Designing a minibinder for a DinB superfamily protein

A tryptophan on a helix is the landmark of this site on a DinB superfamily protein from Actinomycetota. Around it lie aliphatic side chains, charged residues and a proline-rich loop. All structures and binding effects here are predictions from computer-built interfaces, not measurements.

Target sequence: MTWITPEPPNDGLAPDTGDIRLILQGYLDHYRLTLLRICAGLNAEQLALRPVAPSTLSLLGLVRHMTNVERTWFRIRAAGEDVAPLFTTTDEDFDDLDTASAQQAISDLPAEWARCDAAVKNLPLDHIVDVRGQEVSLASIYIHLIEEWARHAGHADLIRQSIDGVTGR

Starting binder, 68 residues: SSSSLLKRFSGFFGGFSEEELEEAEAFLDDLDSQGLSDAEALERIEEKAKSPDENFLLVMFAMMRRRQ

Co-folded model of the target and the binder:
Amino acid sequence: MTWITPEPPNDGLAPDTGDIRLILQGYLDHYRLTLLRICAGLNAEQLALRPVAPSTLSLLGLVRHMTNVERTWFRIRAAGEDVAPLFTTTDEDFDDLDTASAQQAISDLPAEWARCDAAVKNLPLDHIVDVRGQEVSLASIYIHLIEEWARHAGHADLIRQSIDGVTGR
Amino acid sequence: SSSSLLKRFSGFFGGFSEEELEEAEAFLDDLDSQGLSDAEALERIEEKAKSPDENFLLVMFAMMRRRQ
């Protein structure tokens, strides 16, 4: 019996009213879970496929990429944690795919979300950090992450459809 | 009751029995009673999990409980 990617929970829709911090968190969580829903039911070899030539994108690569994007923006930049990024060379998240580690990569992603949420929990949305000489607020980091997640969810939709025809996840 | 979260996770893990899901929720109830920080709780989850799939389950349950 081959390992398959687990199904994430149904989280309901992001809130459309109320505190802006809750709205941002809800939209972030929605798109976070969207990638896992798109991956669910696939085996490790399918997660590593690059089915949209000439692109090297794969679902596994997107999982690894977004895990590092989350760590970089929330933990390293926003919270100032002394932790290493996951990947240090150009395109490493998409190039060094190892199907033997796919199960771990799928588990590492939500573990990173939880650590990111914990890292910024007590920071206000107007908290400012310096990123390469430019002031950046935590609010803008949330918007940037929602934006990047949504863009990559679109990539993931097409990759999944190309693998087995599944859509609408 | 612990069953309300399990119903929200209907179909969550085809590889885990309802008893295993109830044990996961009981473990998280125990962690909550200890007054741990979010980071400390995540470390305890990582130590408890016997597989990446169990870690996935426990982390997802913990995150959903915090959103309530």
């Amino acid at each position: 019996m081959t390992w398959i990617t687990p199904e994430p929970p149904n989280d309901g829709l992001a809130p459309d009213t109320g505190d802006i911090r809750l709205i941002l968190q809800g939209y972030l969580d929605h798109y976070r879970l969207t990638l896992l829903r798109i991956c669910a039911g696939l085996n490790a070899e399918q997660l590593a496929l690059r089915p949209v030539a000439p692109s090297t994108l794969s679902l596994l690569g997107l999982v690894r990429h977004m895990t590092n994007v989350e760590r970089t923006w929330f933990r390293i930049r926003a919270a100032g944690e002394d932790v290493a990024p996951l990947f240090t060379t150009t395109d490493e998240d998409f190039d060094d795919l190892d199907t033997a580690s796919a199960q771990q990569a799928i588990s590492d992603l939500p573990a990173e979300w939880a650590r990111c949420d914990a890292a910024v929990k007590n920071l206000p949305l107007d908290h400012i950090v310096d990123v390469r000489g430019q002031e950046v607020s935590l609010a803008s980091i949330y918007i940037h992450l929602i934006e990047e997640w949504a863009r990559h969810a679109g990539h993931a939709d097409l990759i999944r459809q190309s693998i087995d025809g599944v859509t609408g996840r | 009751s612990s069953s309300s979260l399990l119903k929200r996770f209907s179909g969550f893990f085809g590889g885990f029995s309802e008893e295993e899901l109830e044990e996961a929720e009981a473990f998280l109830d125990d962690l909550d009673s200890q007054g741990l920080s979010d980071a400390e709780a995540l470390e305890r989850i990582e130590e408890k999990a016997k597989s990446p799939d169990e870690n996935f389950l426990l982390v997802m349950f913990a995150m959903m409980r915090r959103r309530q």

The binder approaches mainly through its third and fourth helices, with phenylalanines from nearer its N-terminus against the target's loop. Each design makes one or more swaps in the reference, the best binder so far, which is initially the starting sequence.

Design 1. Q: True or false: the E43Y, E46S, R67F variant would outperform the reference in binding the target. A: False, it is predicted to underperform badly. In the reference, binder Glu46 forms a salt bridge with target Arg115, which Glu43 only grazes. Binder Arg67 pairs with target Asp29 and Asp117 and rests on Gln25, close to the like charge of Arg32. The variant cannot be placed reliably. Losing charge pairing on both helices is a plausible cause, though no swap can be singled out.

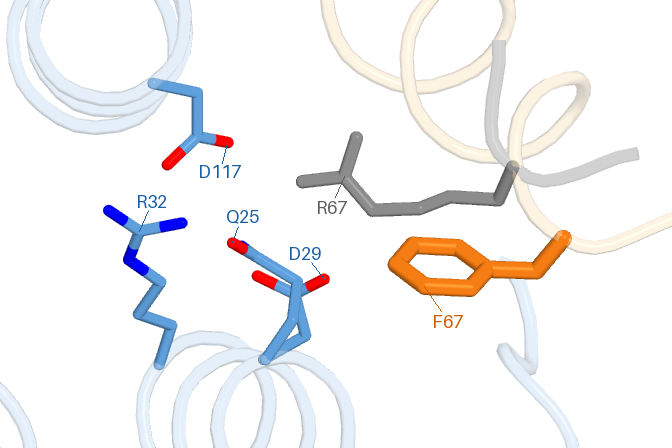
R67F with target Gln25, Asp29, Arg32 and Asp117; in close-ups the old side chain is gray, the new one orange and the target's residues blue. Throughout, dashed lines are the polar contacts of just the one model drawn; the description keeps to bonds found in a majority of the models.

Design 2. Q: After P52A, does the binder bind the target more or less avidly? A: Much less avidly, the prediction says. Pro52, in the binder's fourth helix, lies against target Gln103 and Gln104 and makes a backbone hydrogen bond to Ser107. Alanine keeps that bond and Gln103 but loses Gln104, while binder Phe56 leaves target Pro8. These modest changes hardly explain so large a drop; proline's rigid ring may also help set the start of the helix.

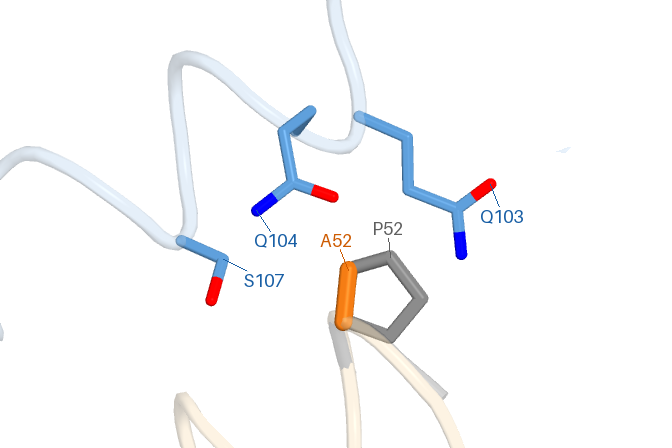
P52A with target Gln103, Gln104 and Ser107.

Design 3. Q: Is complex formation with the target favoured or disfavoured by L42F, N55F and M63H? A: Strongly disfavoured, as modelled. Binder Leu42 normally sits on target Ala114 and Arg115, Asn55 hydrogen-bonds to target Ser107, and Met63 covers target Trp113 and Ala114. No trustworthy arrangement emerges for the variant. Rigid rings may fit poorly where these more adaptable side chains lie.

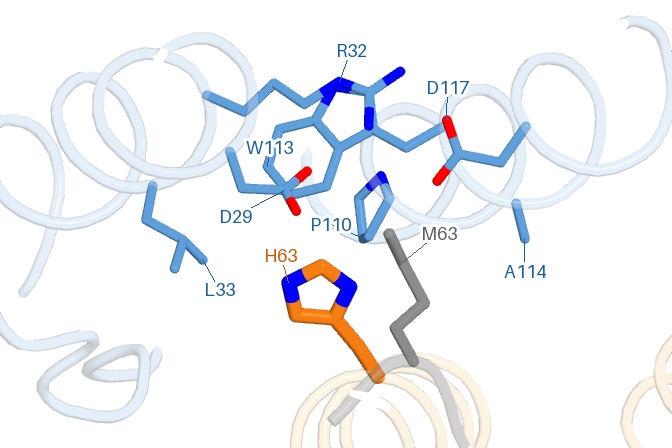
M63H with target Leu33, Pro110, Trp113 and Ala114.

Design 4. Q: Predict the consequence of F12Y, N55G and M60F for target engagement. A: Far weaker engagement is expected. In the reference, binder Phe12 lies along target Glu7, Pro8 and Pro9, and binder Met60 spans target Pro9 and Pro110. Glycine removes the side chain that bonds to target Ser107 and tends to loosen a helix, while phenylalanine at 60 adds bulk. Either could matter, but the variant's placement is too uncertain to tell.

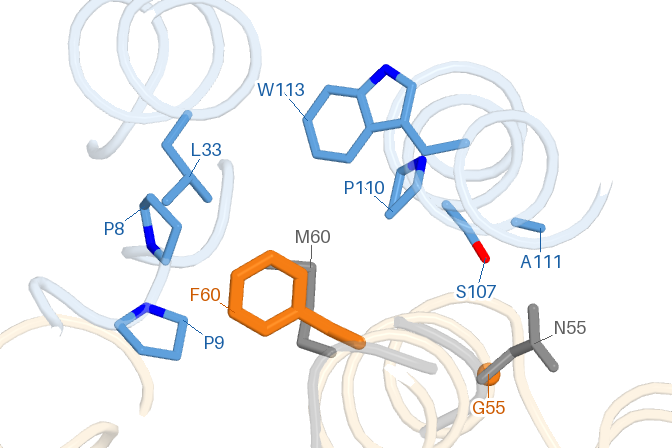
M60F and N55G with target Pro8, Pro9, Ser107 and Pro110.

Design 5. Q: Does the N55F variant bind the target more tightly than the reference? A: No; predicted binding is far weaker. A large nonpolar ring replaces the small amide that hydrogen-bonds to target Ser107, and the binder no longer settles convincingly on the target. This swap is enough by itself to cause a large drop, so the result of design 3 says little about L42F or M63H.

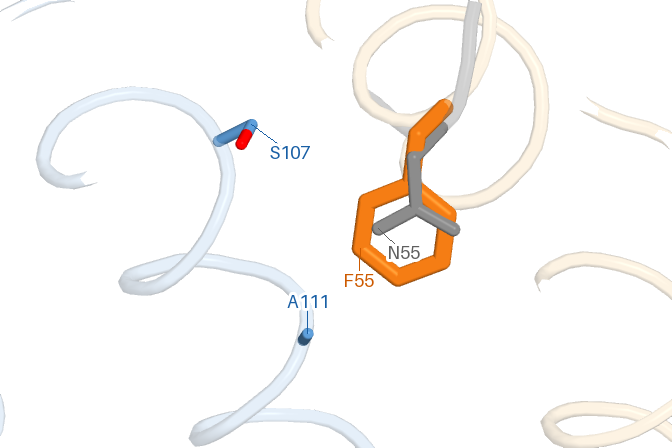
N55F with target Ser107 and Ala111.

Design 6. Q: True or false: the G11L, P52G, M60Y variant would outperform the reference. A: False, it is computed to fall far short. Binder Gly11, in a loop, has no lasting target contact. The other swaps remove the proline resting on target Gln103 and Gln104 and put a bulky phenol in place of the methionine on target Pro9 and Pro110. With no dependable model of the complex the cause stays open, though design 2 makes the lost proline a suspect.

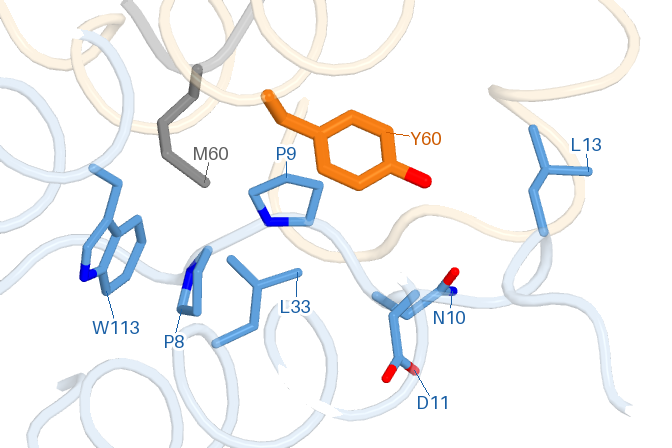
M60Y with target Pro8, Pro9, Leu33 and Trp113.

Design 7. Q: After F12L, R66N and R67Y, does the binder bind more or less avidly? A: Less avidly, according to the model. Binder Leu12 holds only target Pro9, where phenylalanine also reaches Glu7 and Pro8. Asn66 gives up a marginal touch on target Ala114. Tyr67 lies against target Leu13 and Asp29 and hydrogen-bonds to the latter, but the salt bridges to Asp29 and Asp117 are gone. A neutral hydroxyl is probably a poor substitute for a positive charge there, though the reduced loop packing may contribute.

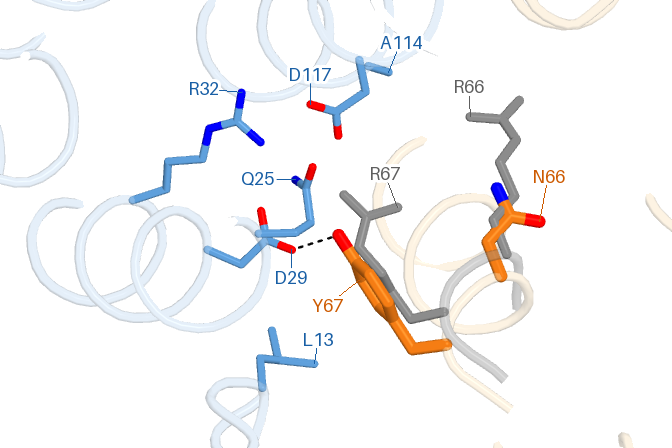
R67Y and R66N with target Leu13, Asp29, Ala114 and Asp117.

Design 8. Q: Is complex formation favoured or disfavoured by M60Y, M63Y and R67S? A: Disfavoured, in the prediction. The binder sits differently on the target. Its Tyr60 leaves target Pro9 and lies on Pro110, Ala111 and Ala114, its Tyr63 loses target Trp113 and just brushes Ala114, and its Ser67 makes no persistent contact. The rings may push the fourth helix aside while the loss of arginine frees its end.

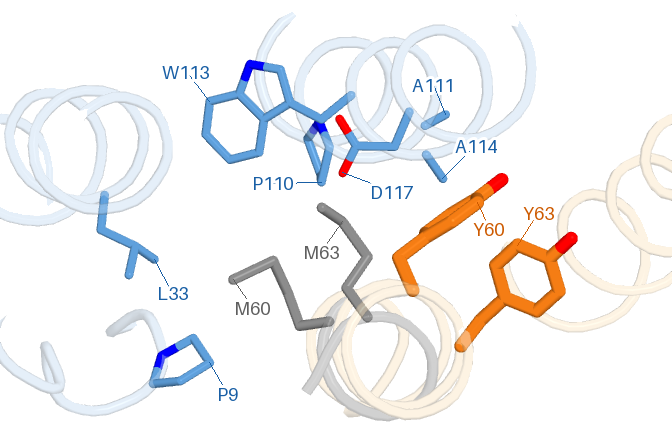
M60Y and M63Y with target Pro110, Ala111, Trp113 and Ala114.

Design 9. Q: Predict the consequence of E43N for target engagement. A: Stronger engagement is expected. Glu43, on the binder's third helix, only skims target Arg115, whereas asparagine hydrogen-bonds to it. The backbone of binder Ala39 gains a hydrogen bond to the same arginine. With binder Glu46 already supplying a counter-charge, a short neutral amide seems to fit better than another acid. E43N is carried forward into the new reference.

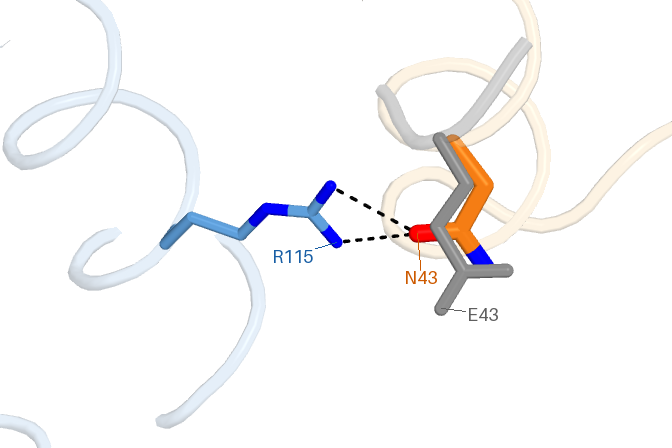
E43N with target Arg115.

Design 10. Q: Does the M63K variant bind more tightly than the reference? A: No; modelled binding is weaker. Methionine covers target Trp113 and Ala114, but lysine turns to form salt bridges with target Asp29 and Asp117, near the positive Arg32. Binder Arg67 loses its own bridge to Asp117 and its contact with Gln25. Binder Asp53 gains a hydrogen bond to target Gln103, without rescuing the design. The lysine apparently competes for acids that Arg67 already serves, at the cost of nonpolar packing.

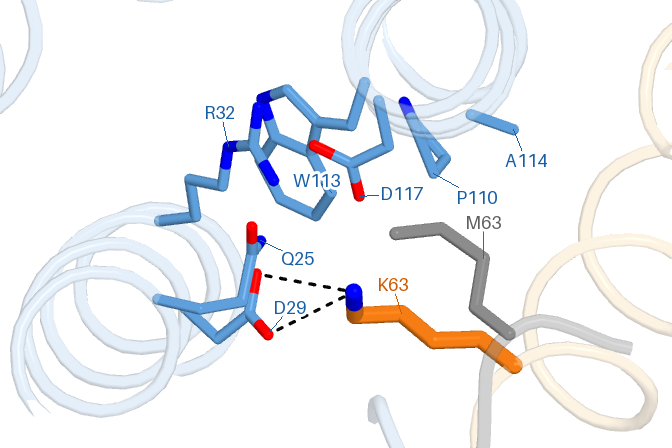
M63K with target Asp29, Arg32, Trp113 and Asp117.

Design 11. Q: True or false: the F9H, D53F, R67A variant would outperform the reference. A: False, it is predicted to do much worse. Binder His9 stays on target Pro9 as phenylalanine does. Phe53 trades a hydrogen bond to target Trp3 for a glancing contact with Pro6, and Ala67 reaches target Leu13 but neither aspartate. Binder Phe56 also slips off target Pro8 and Ser107. Losing polar anchors at both ends of the fourth helix probably outweighs a new backbone bond from binder Leu42 to target Arg115.

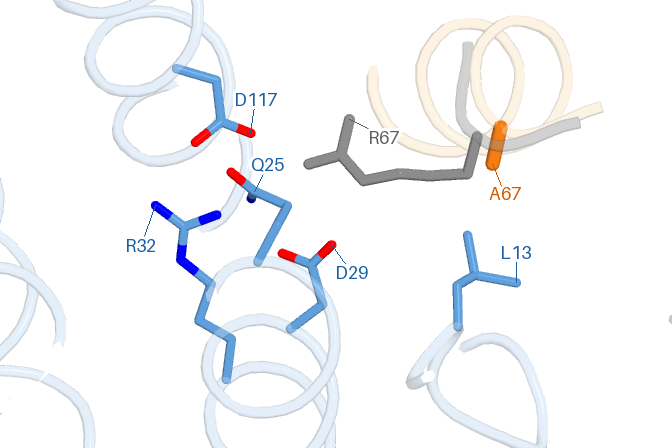
R67A with target Leu13, Asp29 and Asp117.

Design 12. Q: After L42E, N55I and R67K, does the binder bind more or less avidly? A: Far less avidly, by computation. Binder Glu42 keeps leucine's contacts with target Ala114 and Arg115 but gains no salt bridge. Ile55 touches target Ser107 without hydrogen-bonding, and Lys67 bridges to target Asp29 alone. The backbone bonds from binder Ala39 and Pro52 to the target also vanish. Lysine may lack the reach of arginine's broad tip, but the other swaps could equally account for the drop.

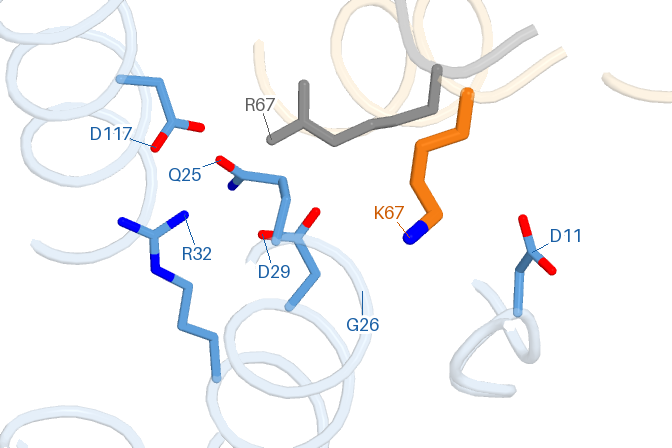
R67K with target Gln25, Asp29, Arg32 and Asp117.

Design 13. Q: Is complex formation favoured or disfavoured by N55F, now that the reference carries Asn43? A: Heavily disfavoured, the model indicates. The ring rests on target Ser107 and Ala111 in place of asparagine's hydrogen bond. Binder Pro52 loses its backbone bond to Ser107, Ala39 loses its bond to target Arg115, and Arg67 leaves target Gln25. Such scattered losses suggest that the bulk props the binder out of position.

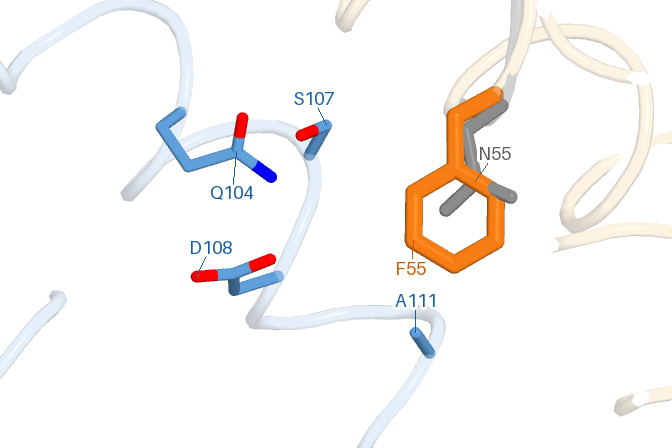
N55F with target Gln104, Ser107 and Ala111.

Design 14. Q: Predict the consequence of A39D, L42V and F56A for target engagement. A: Much weaker engagement is expected. Binder Asp39 exchanges a backbone bond for a salt bridge to target Arg115, and Val42 keeps Arg115 but loses Ala114. Binder Phe56 fills a pocket lined by target Pro6, Pro8, Leu36, Ile106, Ser107 and Pro110; alanine retains only Ser107. Binder Met60 moves onto Pro8 and Leu36, while Asp38 loses its bridge to target Lys121. The vacated pocket is the likeliest cause, although F56A is not tested alone.

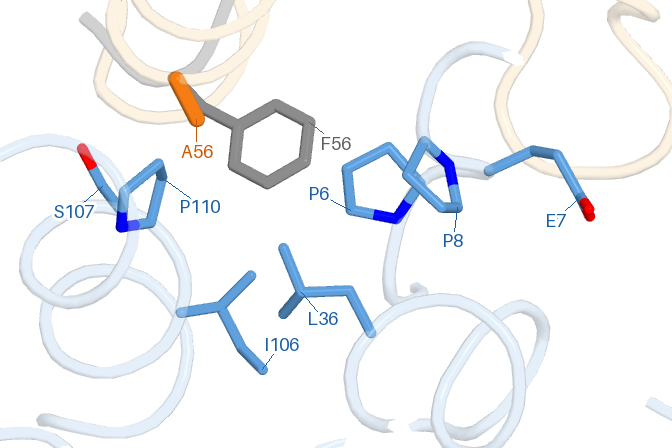
F56A with target Pro6, Pro8, Leu36, Ile106, Ser107 and Pro110.

Design 15. Q: Does the S10A, M60L, R66S variant bind more tightly than the reference? A: Yes, it is predicted to bind more tightly. Binder positions 10 and 66 make little or no target contact before or after. Leu60 keeps target Pro110 and exchanges Pro9 for Pro8 and Trp113. Binder Met63 shifts from Trp113 and Ala114 to target Leu33, and Arg67 gains target Leu13. Binder Asn55 loses its bond to target Ser107, so that bond appears dispensable. Leucine's branched tip plausibly suits this nonpolar hollow, but the credit cannot be divided. All three swaps enter the reference.

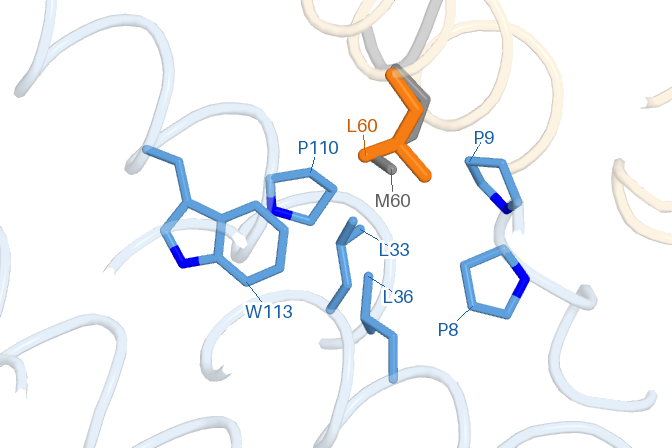
M60L with target Pro8, Pro9, Pro110 and Trp113.

Design 16. Q: True or false: the F9Y, V59W, L60V variant would outperform the reference. A: False, it is expected to underperform. Binder Tyr9 sits more fully on target Pro9, and Trp59 extends valine's contact with target Pro110 to Ala111 and Ala114. The shorter Val60 touches target Pro9 and Pro110 but loses Pro8 and Trp113. The backbone bonds from binder Ala39 and Pro52 disappear too. The tryptophan may wedge the helices away while valine underfills the hollow.

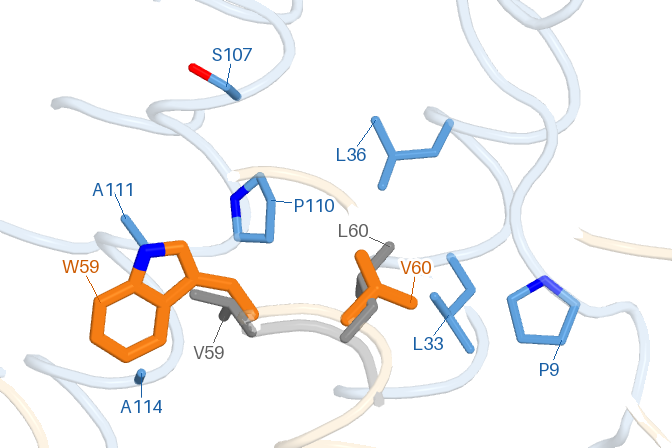
L60V and V59W with target Pro9, Pro110, Ala111 and Ala114.

The best binder overall is design 15, which carries S10A, E43N, M60L and R66S. It is predicted to bind better than the start, and its interface is modelled with confidence.

Final sequence: SSSSLLKRFAGFFGGFSEEELEEAEAFLDDLDSQGLSDAEALNRIEEKAKSPDENFLLVLFAMMRSRQ

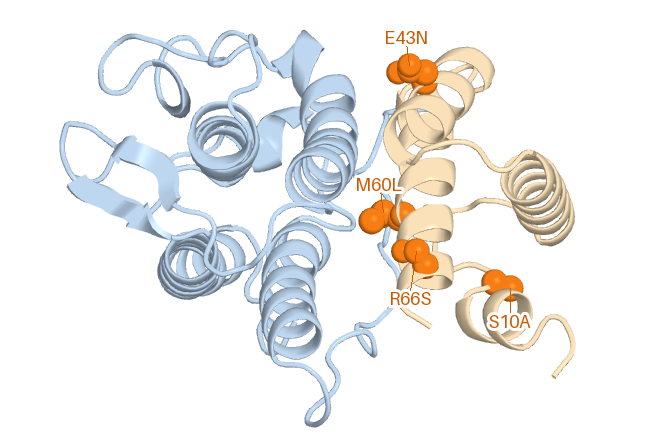
The final complex, with the target pale blue, the binder pale orange and the side chains that differ from the start as orange spheres.

The predictions favour a nonpolar core on the binder's fourth helix: phenylalanine at 56 in the pocket by target Leu36 and Ile106, valine at 59 on Pro110, leucine at 60 reaching Trp113, and methionine at 63 on Leu33. At the ends of this helix they favour Pro52 against target Gln103, Gln104 and Ser107, Asp53 bonded to Trp3, and Arg67 paired with Asp29 and Asp117. On the third helix, they favour surrounding target Arg115 with Leu42, Asn43, Glu46 and the Ala39 backbone, while Asp38 meets target Lys121.

Single swaps give the firmest predicted warnings: avoid replacing Pro52 with alanine, putting phenylalanine at 55, or adding lysine at 63. Combined swaps argue more tentatively against shrinking Phe56, replacing Arg67, or placing aromatic rings at 59, 60 or 63.